Engineer: The target is a bacterial DUF507 family protein: MKLNKEMIDYLSKQIVVQLEEKGLIETGKEQIGVRETVSGIITNDLLVEDKLNDEVKILLEEMGDELDKKNINYRKMFQLVKQKLARERGLIL

The starting nanobody, numbered sequentially along its chain, is: QLQLQESGPGLVKPSETLSLTCTVSGGSSRLITNPLGWIRQPPGKGLEWIGHIAFGEITFYNPSLENRVTISVDTSKNQFSLKLSSVTAADTAVYYCARFSRRSMEVAHRGQGTLVTVSS

Here is the predicted structure of the unmutated complex.
Amino acid sequence: MKLNKEMIDYLSKQIVVQLEEKGLIETGKEQIGVRETVSGIITNDLLVEDKLNDEVKILLEEMGDELDKKNINYRKMFQLVKQKLARERGLIL
Amino acid sequence: QLQLQESGPGLVKPSETLSLTCTVSGGSSRLITNPLGWIRQPPGKGLEWIGHIAFGEITFYNPSLENRVTISVDTSKNQFSLKLSSVTAADTAVYYCARFSRRSMEVAHRGQGTLVTVSS
Repeated sequence: MKLNKEMIDYLSKQIVVQLEEKGLIETGKEQIGVRETVSGIITNDLLVEDKLNDEVKILLEEMGDELDKKNINYRKMFQLVKQKLARERGLIL
Repeated sequence: QLQLQESGPGLVKPSETLSLTCTVSGGSSRLITNPLGWIRQPPGKGLEWIGHIAFGEITFYNPSLENRVTISVDTSKNQFSLKLSSVTAADTAVYYCARFSRRSMEVAHRGQGTLVTVSS
């Protein structure tokens, strides 16, 4: 993840404030709650790839001895498995 | 809760290709994370590993069969398949599709099995 919490919170504030200024949303007294929801959405989106990377790493570690028999480069195998999992799950990376 | 169900012809003529499909359902029904493959049991004999496919791409075959066997995955249908070419009477067996354990490569789950007879 390349964005930290402070940057995510800043982006969430700017999104909500600008949408309100344009009349596209009304939050009233719940602006902080709406901003927290937006921050959660951004955070979850950014973590999807990190979680996928971690899962692929575990899968390759579990299959390591068998995969060594095929003499396939680790980086190439990692990208292959990552792409296949993303496709199976409908993820856009 | 994972369910594996074999399907395909029960009778195959010598020299032809044996073709079986395994439909995966229940559980997560995901075909990429677990090795999937085939074992068989000829009459009066023990189980024989045929092969498996890892991550829907990388195949491992029993060396005694590798020139005649193909295993593939169709993720859109939640299916994987076996093709065994140039069959003889020695290929008569009960065929099982199976999910293998990633760490040990032992059979973790298998279907009910389907008898395939090779006969004129």

Analyst: Every structure and change in binding described here is predicted rather than measured.

Engineer: What does I32->P/F55->L do to the nanobody?

Analyst: The mutant comes out behind in the prediction. In CDR1, I32 lies against the target's K84, L85 and E88, with a backbone hydrogen bond to E88. In CDR2, F55 covers the target's L59, L60, M63, L67 and V81, a nonpolar patch formed by helices. Proline may distort one loop while leucine underfills the patch, but the mutant has no reliable placement to show this.

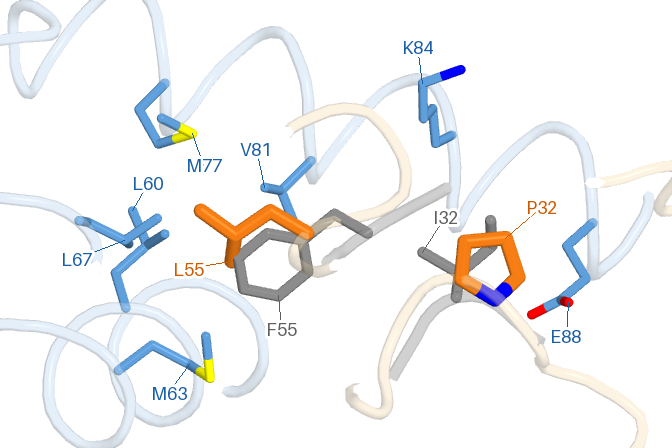
I32->P/F55->L overlaid on the earlier pose, with old side chains gray, new ones orange and target residues, including M63, V81 and E88, blue. Each close-up shows one of several predicted models, with close polar atoms joined by dashes; only those that persist from model to model count as bonds in the text.

Engineer: And F55->A/I58->Q?

Analyst: The modelled interaction gets weaker. I58, in CDR2, normally touches the target's K70, I72 and M77. Making it polar while removing the F55 ring probably sacrifices two hydrophobic contacts, though the new arrangement is uncertain.

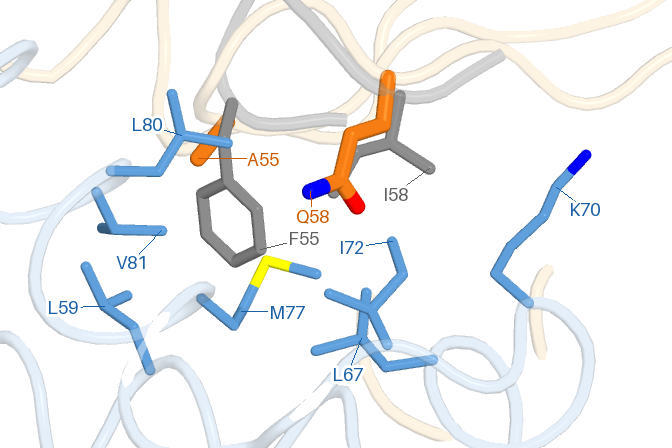
F55->A/I58->Q overlaid on the earlier pose, near target L67, I72 and M77.

Engineer: What about F55->S/I58->L at the same positions?

Analyst: This also falls behind the start in the prediction, with no dependable pose. Leucine keeps position 58 nonpolar, so the small, polar serine is the likelier cause, but neither replacement is tested alone.

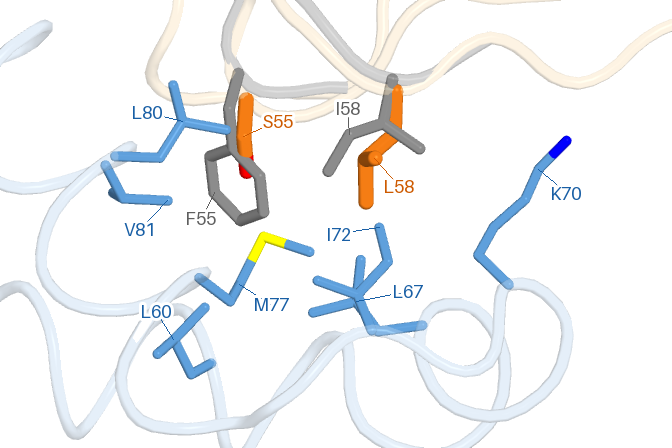
F55->S/I58->L overlaid on the earlier pose, near target L60, I72 and V81.

Engineer: How does I32->S/R103->H fare?

Analyst: It weakens the modelled interaction. R103, in CDR3, rests against the target's acidic E62. Histidine is shorter and mostly neutral, and serine offers the target's L85 little nonpolar surface. Either could matter, as the mutant's contacts are unresolved.

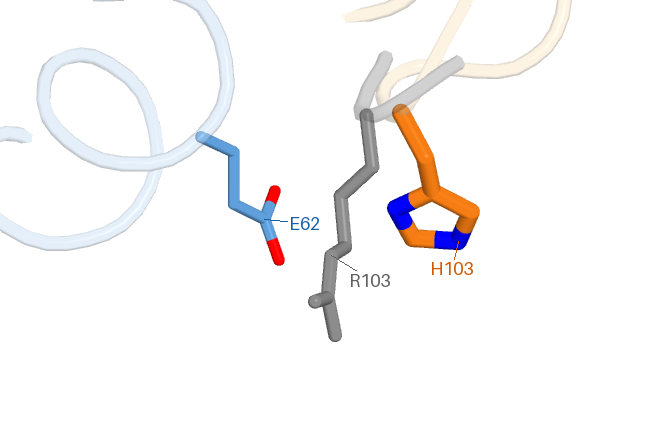
R103->H overlaid on the earlier pose, beside target E62.

Engineer: What happens with R30->A?

Analyst: It comes out ahead in the prediction and becomes the working design. This CDR1 arginine only grazes the target's E88, and alanine makes no lasting contact. The binder's L31 also loses its backbone hydrogen bond to E88, so the contacts don't explain the gain.

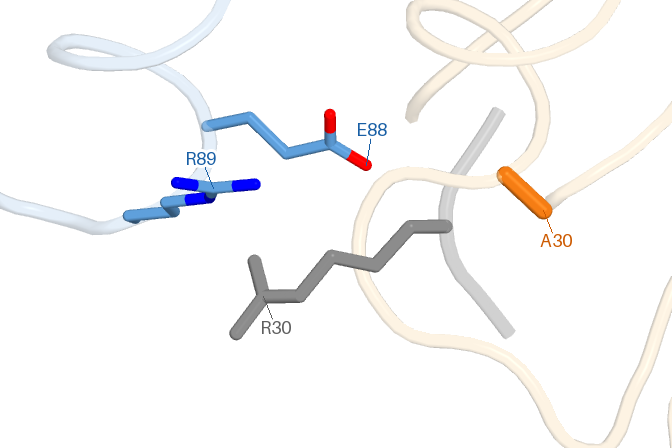
R30->A near target E88 and R89.

Engineer: Suppose G56->V/A108->D is added.

Analyst: The modelled interaction gets stronger, and both replacements carry forward. In CDR2, valine packs against the target's K84, which glycine hardly reaches, although the binder's I58 loses contact with target K70. Position 108, in CDR3, has no steady contact before or after. Covering the lysine's hydrocarbon stem may help, but the credit belongs to the pair.

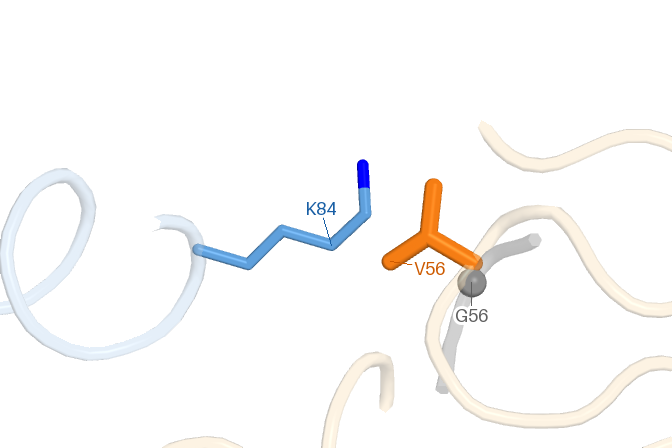
G56->V beside target K84.

Engineer: Where does F55->W/F60->Q land?

Analyst: Far behind the working design in the prediction. F60, in CDR2, ordinarily lies against the target's E66 and K70. Glutamine gives up that flat surface, and tryptophan may be too bulky for the F55 site, though there is no trustworthy pose to confirm either.

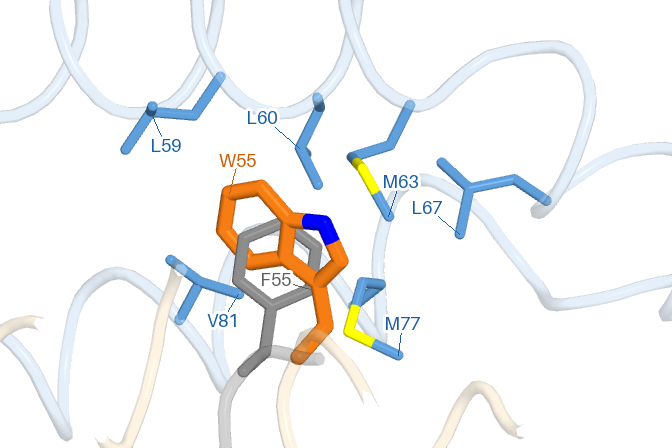
F55->W among target L59, L60, M63, L67, M77 and V81.

Engineer: And I32->Y/R102->T?

Analyst: The modelled interaction gets much weaker, and the binder's placement becomes uncertain. R102, in CDR3, stretches along the target's L59, E62 and M63 and forms a salt bridge with E62. Threonine has neither that reach nor that charge, while tyrosine may crowd the I32 site.

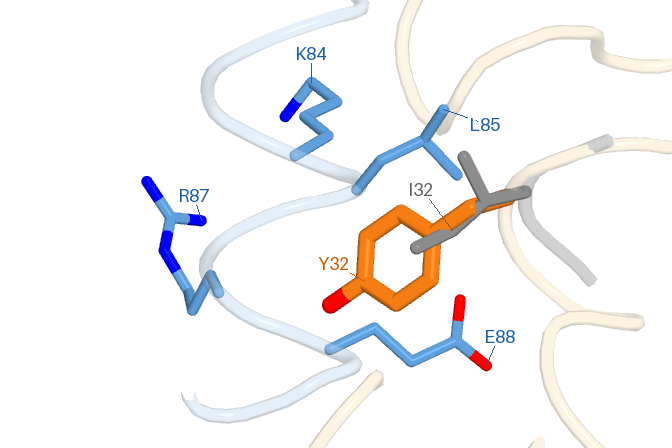
I32->Y near target K84, L85 and E88.

Engineer: What does I32->V/F55->L give?

Analyst: A mutant far behind in the prediction, without a convincing pose. Both side chains stay hydrophobic but shrink, which suggests that size and shape also count in at least one of these sites.

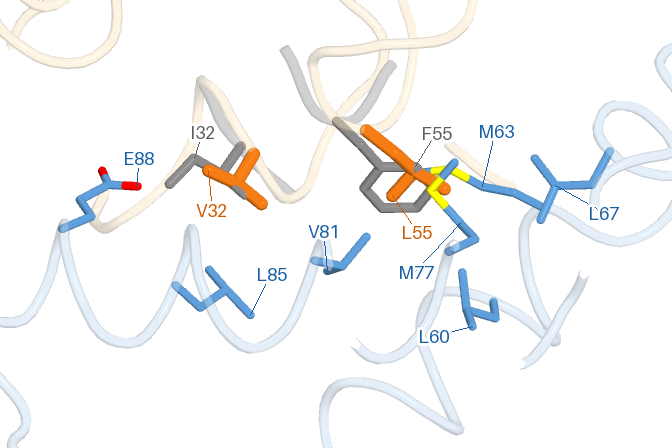
I32->V/F55->L near target M63, V81, L85 and E88.

Engineer: How about T33->I/V56->G?

Analyst: The prediction is about level, so the working design stays. At CDR1 position 33, either side chain touches the target's L59. Glycine gives up most of the contact with target K84, while the binder's I58 regains target K70. These shifts may offset each other.

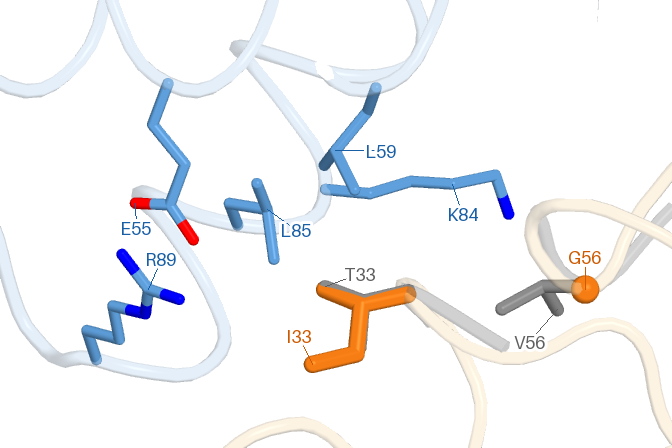
T33->I/V56->G near target L59, K84 and L85.

Engineer: And F55->L/V56->G?

Analyst: Here the modelled interaction weakens. Leucine keeps the target's L60, M63, L67 and V81 and picks up M77, but loses L59. Contact with target K84 is again traded for K70. Since the previous mutant also has glycine and holds level, leucine is the likelier liability.

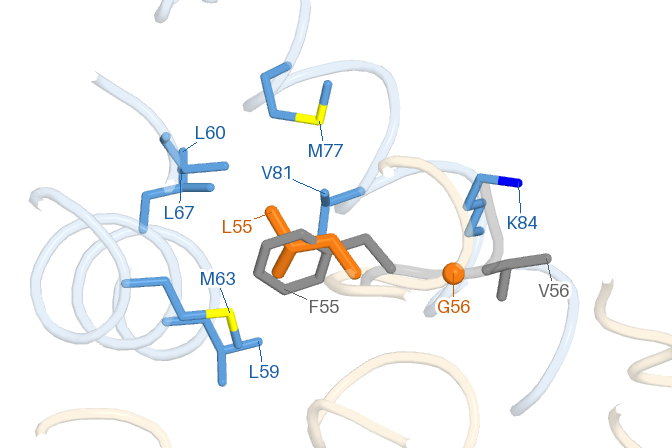
F55->L/V56->G near target L59, M63, M77 and K84.

Engineer: What comes of F55->W/I58->D?

Analyst: It trails by a wide margin in the prediction and cannot be placed reliably. Aspartate would put a charge where I58 meets the target's nonpolar I72 and M77, which is probably costly, and tryptophan may add crowding.

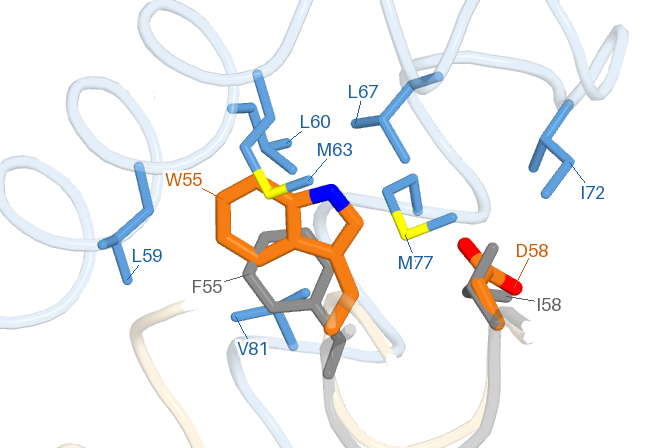
F55->W/I58->D overlaid on the earlier pose, near target M63, I72 and M77.

Engineer: What about P35->M alone?

Analyst: The modelled interaction becomes far weaker. This CDR1 proline sits against the target's M63. The mutant's geometry is unsettled, but a long, flexible methionine plausibly loses both the compact fit and the backbone restraint of proline.

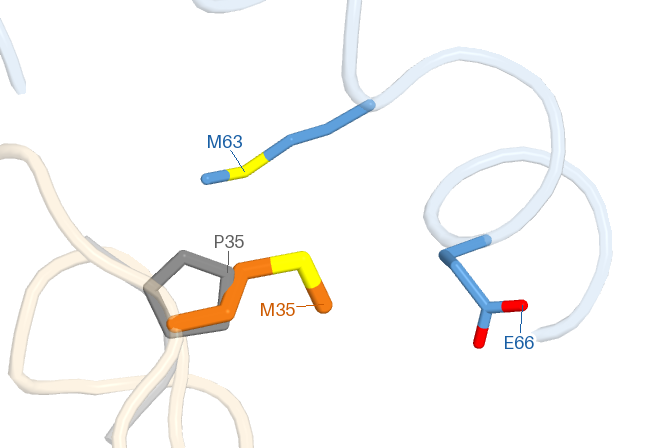
P35->M near target M63 and E66.

Engineer: How does T33->I/A54->L compare?

Analyst: It comes out far ahead in the prediction and is the new working design. In CDR2, A54 only brushes the target's M63, whereas leucine packs against M63, E66 and L67. Position 33 still touches target L59. The binder's I58 and F60 gain target K70 and K69 respectively, while its R103 loses a salt bridge to E62. Leucine may be filling spare room beside F55, though the two replacements arrive together.

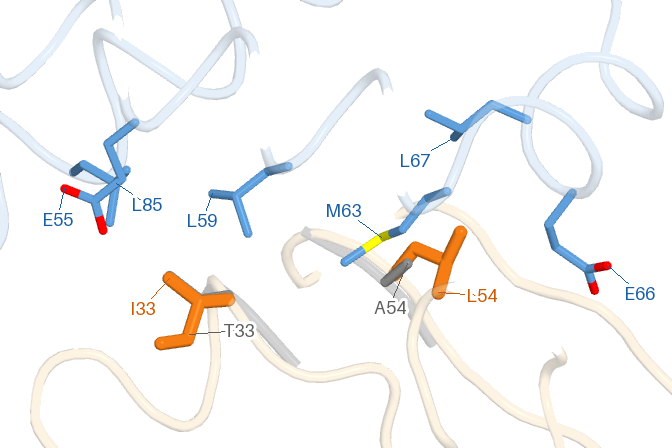
T33->I/A54->L near target L59, M63, E66 and L67.

Engineer: From there, what does F55->Y do?

Analyst: It greatly weakens the modelled interaction and leaves no credible pose. F55 now contacts the target's L59, L60, M63, L67, M77 and V81. Tyrosine adds only a hydroxyl, but these nonpolar surroundings probably offer it neither room nor a good hydrogen-bond partner.

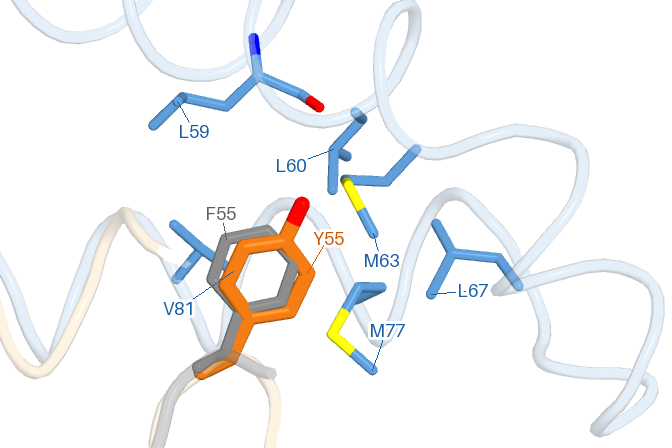
F55->Y among target L59, L60, M63, L67, M77 and V81.

Engineer: And P35->V?

Analyst: That mutant ends up far behind in the prediction. Valine still touches the target's M63, but the binder's L54 loses target E66 and L67, and its V56 loses K84. Together with the methionine result, this suggests that proline helps hold neighbouring CDR2 against the target.

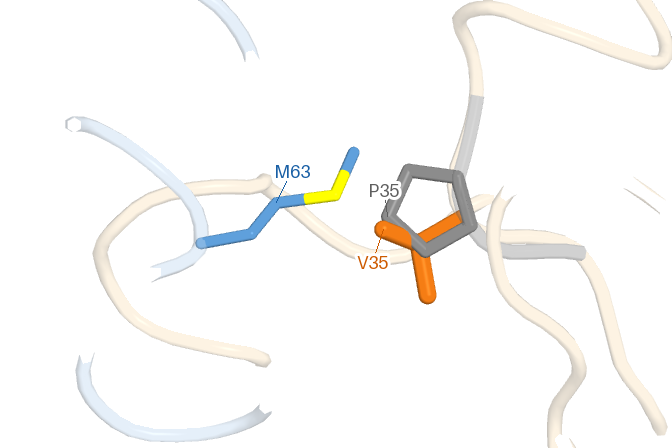
P35->V beside target M63.

Engineer: What is the effect of I33->T/S101->N?

Analyst: The modelled interaction is essentially unchanged, and neither replacement is kept. Threonine touches the target's L59 as isoleucine does, and CDR3 position 101 makes no consistent contact either way. This points to the binder's L54 as the main source of the earlier gain.

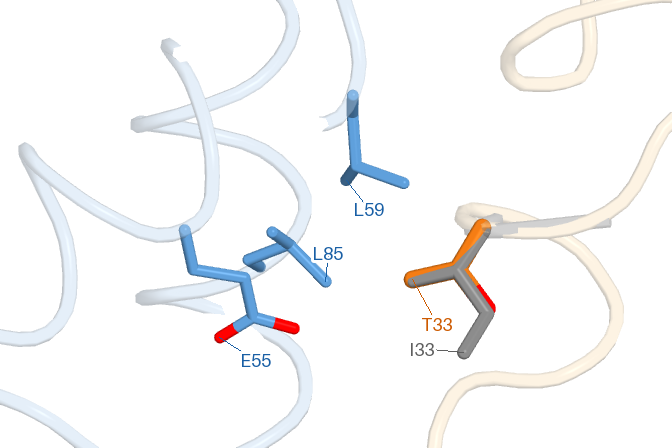
I33->T near target E55, L59 and L85.

Engineer: And I33->F?

Analyst: It comes out far behind in the prediction. Phenylalanine keeps the target's L59 and reaches L85, but the binder's S29 loses a hydrogen bond to target R89. The ring may push CDR1 out of position, costing more than the extra contact supplies.

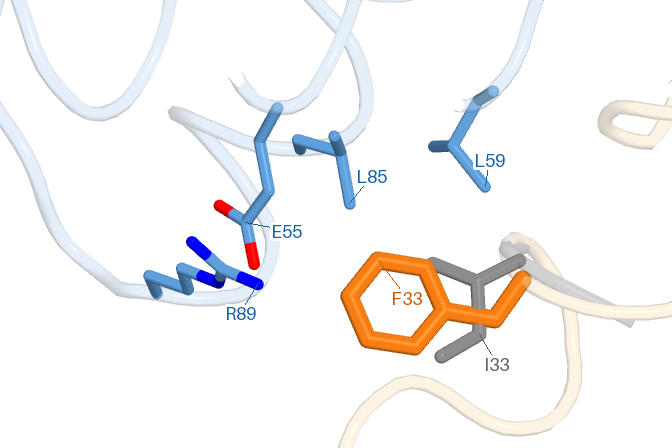
I33->F near target L59, L85 and R89.

Engineer: Which design is best overall?

Analyst: The one carrying R30->A/T33->I/A54->L/G56->V/A108->D. It is far ahead of the start in the prediction, with moderate confidence in its modelled interface. Its sequence is: QLQLQESGPGLVKPSETLSLTCTVSGGSSALIINPLGWIRQPPGKGLEWIGHILFVEITFYNPSLENRVTISVDTSKNQFSLKLSSVTAADTAVYYCARFSRRSMEVDHRGQGTLVTVSS

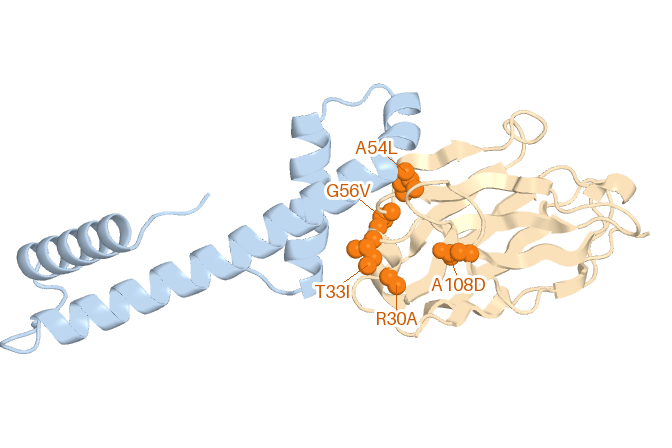
The whole final complex, with the target pale blue, the binder pale orange and side chains that differ from the start as orange spheres.

Engineer: What does this target want from a binder?

Analyst: The predictions favor a closely fitted hydrophobic CDR2 on the helical surface around the target's M63, L67, M77 and V81. That means phenylalanine at binder position 55, leucine beside it at 54, and isoleucine at 58 reaching target I72. In CDR1 they favor proline at 35, isoleucine at 32, and a modest branched side chain, isoleucine or threonine, at 33.

Around that core, the best model has salt bridges from binder E57 to target K84 and from binder R102 to target E62, with the binder's F60 lying against target E66, K69 and K70. The preferences at 32, 58, 60 and 102 rest on paired replacements only, and E57 is never varied.

The predictions argue against replacing the binder's P35, putting a bulky ring at 33, or making 58 polar or charged. They also argue for leaving F55 alone, since every mutant with a smaller, larger or more polar residue there comes out behind.